# Fitting a nanobody to a DUF5069 domain, edit by edit

The target is a DUF5069 domain-containing protein from Planctomycetota. The binder is a nanobody, a single antibody domain that reaches its target mainly through three loops: CDR1, CDR2 and CDR3. Structures and binding effects alike are computed by a model here, not measured, so whether any of these designs really binds is unknown. Residues are numbered sequentially along each chain.

Target sequence: MPRRQLRERFEALARTWRNECRFSSSMTEIAMHPAYQQIIGMGRDAVEFLLQELDRQPDHWFWALCAITGEDPVPPEDKGDLAAMAKVWLHWGKEHHYV

Starting binder sequence: QVQLVESGGGSVQAGGSLRLSCAASGNTLDIYIMGWFRQAPGKEREGVAALMVIPGTTYYADSVKGRFTVSLDNAKNTVYLQMNSLKPEDTALYYCAAGFSMLPRNILDPSEYDYWGQGTQVTVSA

Structure prediction before any mutation:
Amino acid sequence: MPRRQLRERFEALARTWRNECRFSSSMTEIAMHPAYQQIIGMGRDAVEFLLQELDRQPDHWFWALCAITGEDPVPPEDKGDLAAMAKVWLHWGKEHHYV
Amino acid sequence: QVQLVESGGGSVQAGGSLRLSCAASGNTLDIYIMGWFRQAPGKEREGVAALMVIPGTTYYADSVKGRFTVSLDNAKNTVYLQMNSLKPEDTALYYCAAGFSMLPRNILDPSEYDYWGQGTQVTVSA
């Protein structure tokens, strides 16, 4: 699939997820949402897009990144801080040549 | 910040049952593990039961398997510990804990957890 079509698919899924999970207070509901699951199903093709989305607007993408990459790079002092966790993942992305 | 508030502790005769509750509030959307720990006088804090929030898989210490059940009510951000067939050896201060670890090495290890409640006492008389 061309990179442009992958980006368009990611953006459509992310929009659907944000619209349907905007007021959810449950991480299970957020992560098990069909659009979120389909983003995970894009595999490593979605990693750059997830990182770009974290840079644009920090949000609860950390489970998707962990599920795709098998990594959890956030140190204990940053856990629970959305902006700090996003910065850690963006640094990880630069080190692994995704951004 | 996450706040954890335990309830449901008390005194009960051996063979009895208790249900502990732990309500989580604050920035709970990045909590991936939740668990129950206990500490008896003169002993180290030990893991009793825990779960992965996604997909809900549960884990138990051998000493409580078949007697205790951990569960999560996602709508209320509340984790429960149903304790059946209680023994005097179950007497302890019980703590609720929550963590941000998505890949815990040992979900029953206290070092995996980032937030702790103040504890609720469970006393089981012979």

## How the starting design sits

In the modelled complex, CDR1 and CDR2 cover a target helix that includes M27, T28, I30 and A31, along with the serines just before it. The binder's L29 rests among the target's S25, S26, M27, I30 and H60. Beside it, the binder's Y32 lies against the target's M27 and W63, while D30 touches the target's M85.

From CDR2, I54 nestles against the target's M27, A31 and W63, and the backbone of V53 hydrogen-bonds to the target's T28. Framework residue N74 also hydrogen-bonds to that T28.

CDR3 covers the neighboring surface. Its M102 meets the target's F62, W63, C66 and D72, and its backbone hydrogen-bonds to D72. L103 sits on the target's C66 and E71, and F100 lies along K79. Much of this surface is greasy, with polar groups around it.

Each trial below changes one binder residue in the current lead, the best design so far. At the outset, that is the starting design.

## Trial 1: Y to L at position 32

Here is the call for Y to L at position 32, in CDR1: predicted binding is down, by a large margin. In the current lead, Y32 packs against the target's M27 and W63. With leucine, the model settles on no trustworthy placement, so there are no new contacts to compare. Leucine is greasy but has no aromatic ring, and the likely inference is that this site needs one. The starting design stays the current lead.

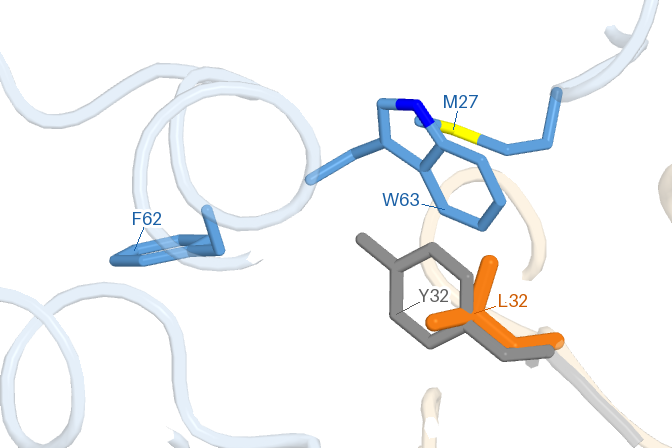
Y to L at position 32, with the old side chain in gray, the new one in orange and the target's M27, F62 and W63 in blue. Each close-up shows one of several predicted models, with close polar atoms joined by dashes; some don't hold up in repeat predictions, and the text doesn't count them.

## Trial 2: Y to V at position 32

The same tyrosine is now replaced by valine, and the binder's predicted grip on the target is greatly loosened. The contacts at stake are again those with the target's M27 and W63, and again the model cannot place the variant reliably. Valine is smaller still than leucine and also lacks a ring, so the result is consistent with a need for a large aromatic side chain. The current lead is unchanged.

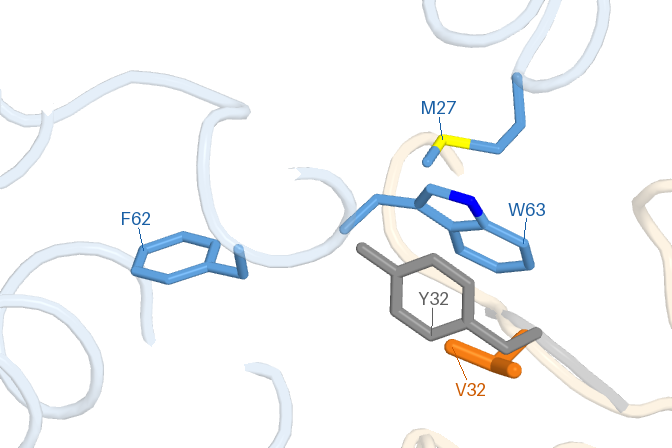
Y to V at position 32, shown near the target's M27, F62 and W63.

## Trial 3: L to G at position 29

If L to G were made at position 29, binding would probably be badly compromised, according to the prediction. This CDR1 leucine touches five target residues: S25, S26, M27, I30 and H60. Glycine has no side chain to fill that space, which plausibly explains the loss, although the model offers no dependable pose in which to check. The edit is not carried forward.

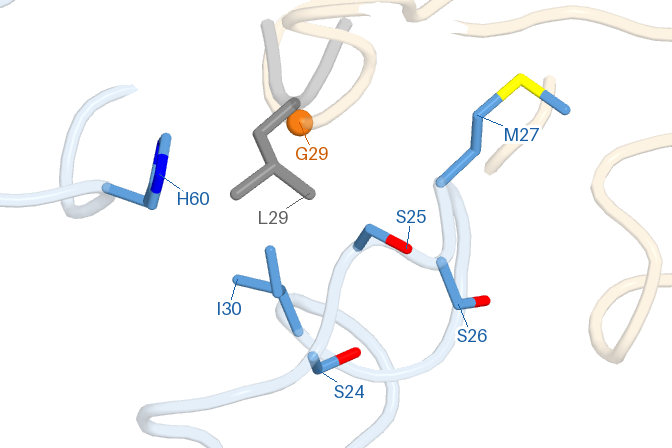
L to G at position 29, among the target's S24, S25, S26, M27, I30 and H60.

## Trial 4: M to R at position 52

Introduced into the current lead, M to R at position 52 produces a predicted gain in binding, a plain one. M52, in CDR2, has no lasting contact with the target. The new arginine only grazes the target's W63. Its longer, positively charged side chain may help by reaching toward that ring, but so light a touch is thin evidence, and the contacts do not really account for the gain. R52 is carried forward in the new current lead.

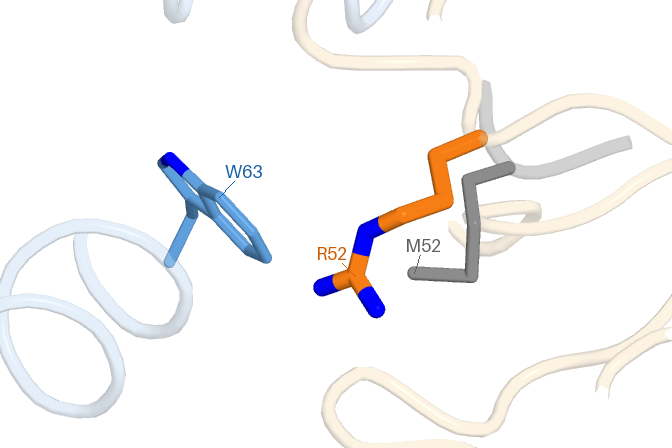
M to R at position 52, with the target's W63.

## Trial 5: F to L at position 100

The F to L variant at position 100 shows improved predicted binding, again by a plain step. This CDR3 residue packs on the target's K79 both before and after the edit, so leucine keeps the local contact without an aromatic ring.

Elsewhere the account is mixed. The binder's N77 gains a hydrogen bond to the target's S25. Meanwhile N27 loses one to the backbone of G80, the backbone of M102 loses one to D72, and L103 no longer packs on D72. More contacts go than come, so the list does not explain the gain. L100 joins R52 in the current lead.

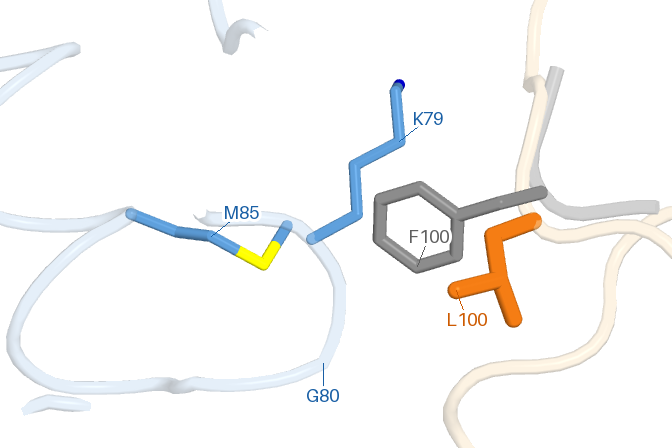
F to L at position 100, near the target's K79, G80 and M85.

## Trial 6: M to P at position 102

On this prediction, M to P at position 102 would make binding much weaker. M102, in CDR3, lies against the target's F62, W63, C66 and D72, a largely greasy patch that suits its long, flexible side chain. Proline is shorter and rigid, so it probably cannot cover the same ground. The model finds no convincing pose for the variant, and the current lead keeps M102.

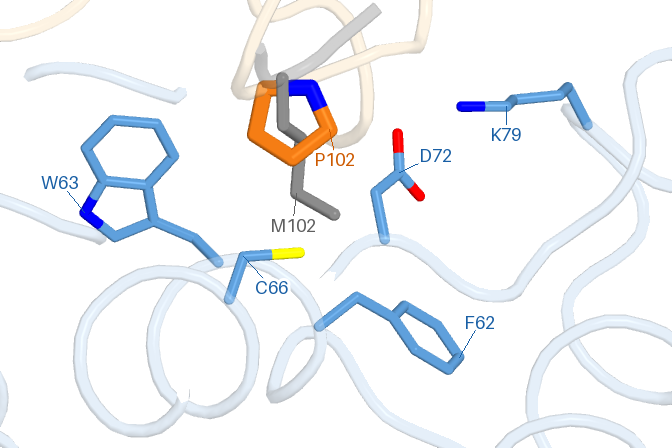
M to P at position 102, with the target's F62, W63, C66, D72 and K79.

## Trial 7: D to N at position 114

Here is the call for D to N at position 114: predicted binding is flat. The residue belongs to CDR3 but has no steady contact with the target, either as aspartate or as asparagine. The edit removes a negative charge while keeping a similar size, and at a spot away from the interface that seems to matter little. With no advantage to show, it is not carried forward.

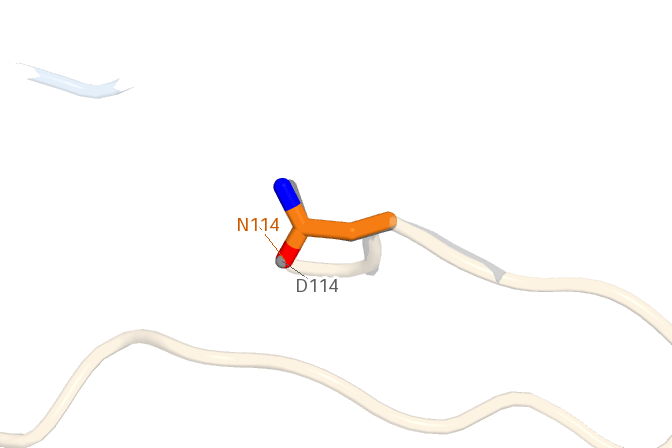
D to N at position 114, where no target residue is close enough to be drawn.

## Trial 8: D to L at position 30

The binder is altered by D to L at position 30, and its predicted grip is plainly loosened. In the current lead, this CDR1 aspartate packs on the target's G80, and leucine does the same without adding a partner of its own.

Farther off, V53 gains packing on the target's T28 and L103 on D72, while N77 loses its hydrogen bond to S25. That lost bond may contribute, but the mixed contacts do not settle the matter. D30 stays in the current lead.

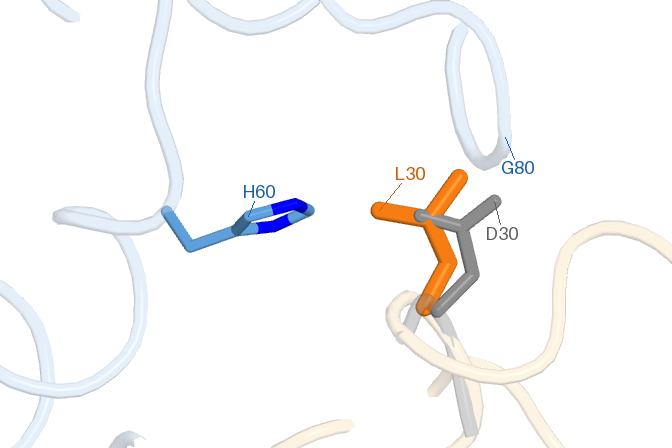
D to L at position 30, beside the target's H60 and G80.

## Trial 9: L to Y at position 29

If L to Y were made at position 29, predicted binding would probably be strongly compromised. The tyrosine gains a hydrogen bond to the backbone of the target's S24 and still packs on S25, I30 and H60, but it gives up S26 and M27. The binder's T28 and N77 also lose their hydrogen bonds to S25, though V53 gains packing on the target's T28. A likely reading is that tyrosine is too bulky for a space that leucine fills. L29 remains.

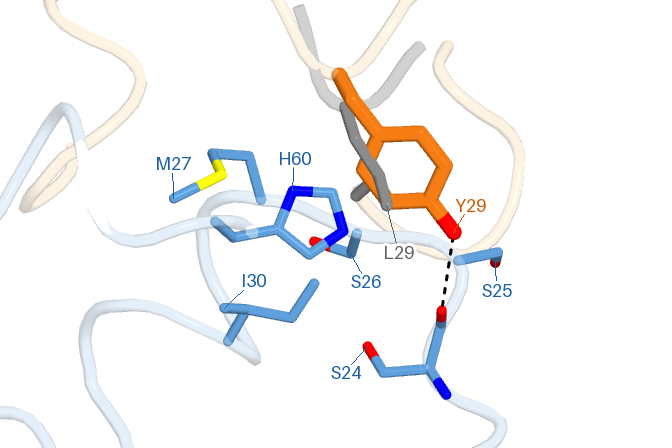
L to Y at position 29, among the target's S24, S25, S26, M27, I30 and H60.

## Trial 10: T to I at position 28

Introduced into the current lead, T to I at position 28 produces a plain predicted loss in binding. The side chain of the binder's T28, in CDR1, hydrogen-bonds to the backbone of the target's S25. Isoleucine's side chain cannot form such a bond, and here it merely brushes S25, which probably accounts for part of the loss. The binder's N77 also drops its hydrogen bonds to S25, and Y32 its packing on M27. The current lead keeps its threonine.

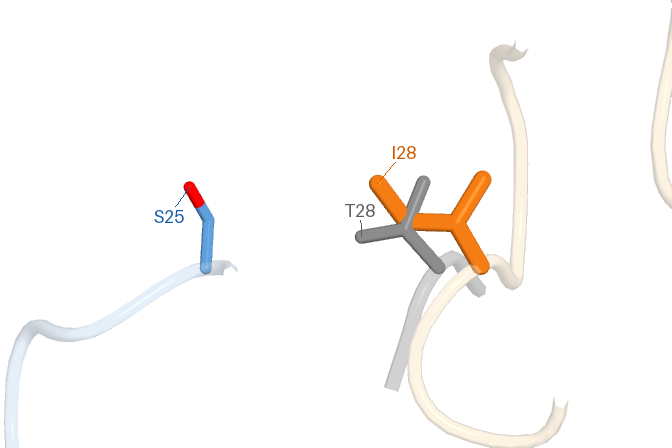
T to I at position 28, next to the target's S25.

## Trial 11: L to F at position 29

The L to F variant at position 29 shows much reduced predicted binding. Phenylalanine touches the same five target residues as leucine: S25, S26, M27, I30 and H60. The differences lie around it. The binder's T28 and N77 lose hydrogen bonds to the backbone of S25, and Y32 loses M27, while D30 gains a hydrogen bond to the backbone of G80. The larger ring may disturb its neighbors even while keeping its own contacts. L29 stays.

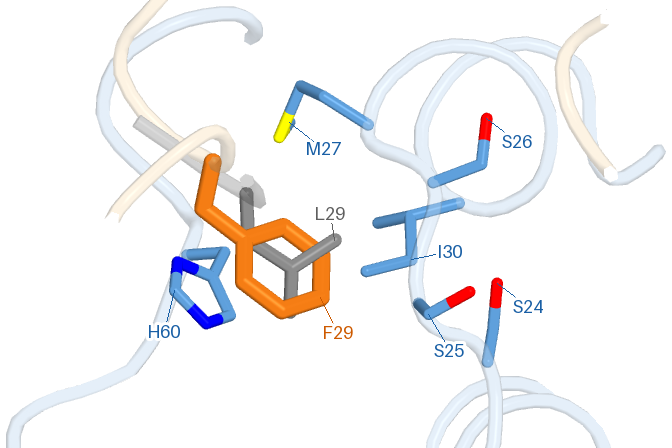
L to F at position 29, among the target's S24, S25, S26, M27, I30 and H60.

## Trial 12: P to F at position 55

On this prediction, P to F at position 55 would make binding far weaker. P55, in CDR2, packs on the target's M32. Phenylalanine is greasy too, yet the model reaches no reliable pose with it. Proline's ring makes the chain unusually rigid, and losing that rigidity may upset the loop. P55 is retained in the current lead.

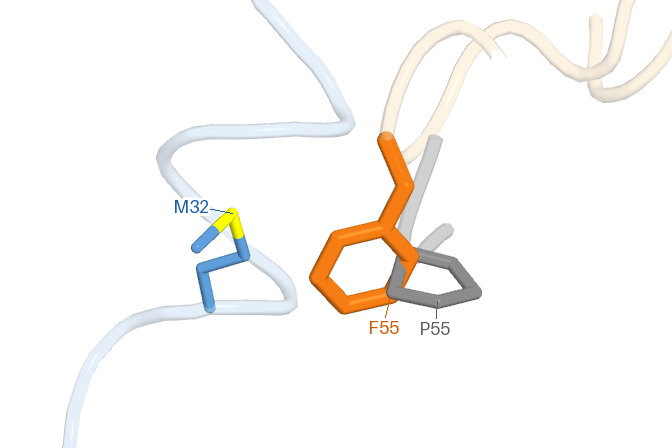
P to F at position 55, facing the target's M32.

## Trial 13: P to I at position 55

Here is the call for P to I at position 55: predicted binding is down, and heavily. Isoleucine could in principle offer the target's M32 a greasy surface, but the model gives no pose solid enough to show that it does. Like phenylalanine, it lacks proline's rigidity, so the same inference holds. The current lead does not change.

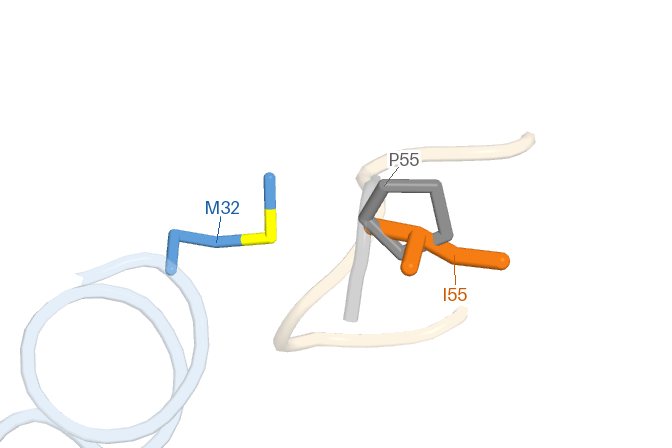
P to I at position 55, laid onto the earlier design's pose near the target's M32.

## Trial 14: P to H at position 55

With P to H at position 55, the binder's predicted grip on the target is severely loosened. The packing on the target's M32 is once more in question, as no dependable placement emerges. Histidine is more polar than proline as well as more flexible, and either property could count against it beside a methionine. P55 stays.

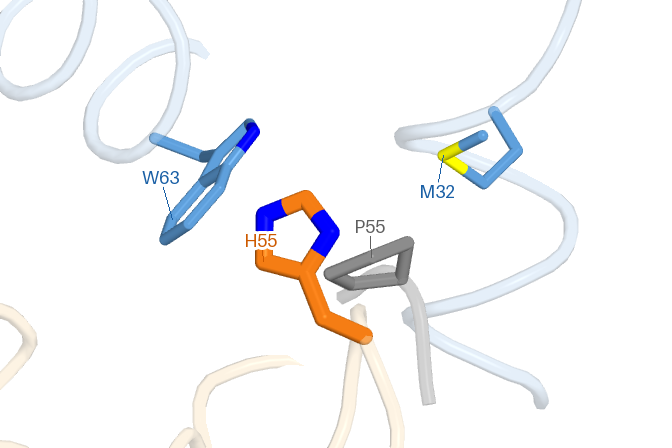
P to H at position 55, near the target's M32 and W63.

## Trial 15: I to D at position 54

If I to D were made at position 54, predicted binding would probably be compromised, and badly. This CDR2 isoleucine packs on the target's M27, A31 and W63, a greasy setting. Aspartate brings a negative charge that such surroundings are unlikely to welcome, and the model finds no credible pose for it. The current lead keeps I54.

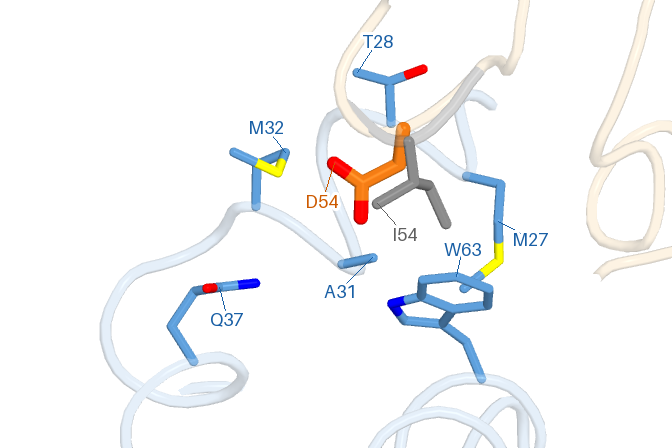
I to D at position 54, laid onto the earlier design's pose near the target's M27, T28, A31, M32, Q37 and W63.

## Trial 16: D to F at position 30

Introduced into the current lead, D to F at position 30 produces a plain predicted gain in binding. The aspartate touches only the target's G80. Phenylalanine keeps that contact and adds H60, L82 and M85, at the cost of a hydrogen bond between the binder's N74 and the target's S26. A large aromatic side chain probably suits this partly greasy patch better than a small charged one. F30 joins R52 and L100 in the current lead.

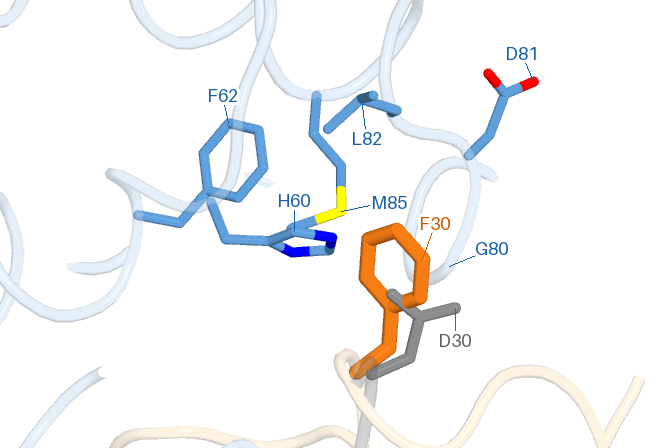
D to F at position 30, with the target's H60, F62, G80, D81, L82 and M85.

## The best design

The overall best design is the starting nanobody with three edits: M to R at position 52, F to L at position 100 and D to F at position 30. Its predicted binding is far better than that of the starting design, and the model is confident in its interface.

Best binder sequence: QVQLVESGGGSVQAGGSLRLSCAASGNTLFIYIMGWFRQAPGKEREGVAALRVIPGTTYYADSVKGRFTVSLDNAKNTVYLQMNSLKPEDTALYYCAAGLSMLPRNILDPSEYDYWGQGTQVTVSA

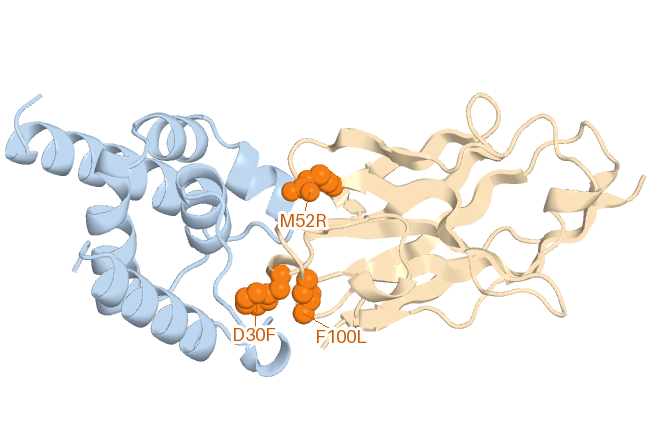
The whole complex, with the target in pale blue, the binder in pale orange and the three changed side chains as orange spheres.

## What this target wants from a binder

The predictions favor a greasy core with well-placed polar contacts at its edge. At position 32, they favor tyrosine against the target's M27 and W63; leucine and valine, which lack a ring, both fare far worse. Position 29 favors leucine, since glycine leaves the space empty and the larger tyrosine and phenylalanine do no better. Keeping the same contacts, as phenylalanine does, is not enough.

In CDR2, position 54 favors a greasy side chain such as isoleucine beside M27, A31 and W63, and a negative charge is best avoided there. Position 55 favors proline: phenylalanine, isoleucine and histidine all fail by a wide margin, most simply because none is as rigid. In CDR3, position 102 favors methionine over F62, W63 and C66, though proline is the only alternative tried.

Position 28 favors threonine, whose side chain can hydrogen-bond to the backbone of the target's S25. Position 30 favors phenylalanine, which reaches H60, L82 and M85 as well as G80. Being greasy is not sufficient there, because leucine fares worse than the original aspartate.

Arginine at position 52 and leucine at position 100 are also favored, but their contacts explain little, so they are weaker grounds for a general rule. Position 114 lies away from the interface and seems indifferent to the one edit tried. The broad advice is to preserve the side chains that fill the greasy core, keep the hydrogen bonds around S25 and T28 of the target, and look for gains at the edges, where a new side chain can add contacts without disturbing the old ones.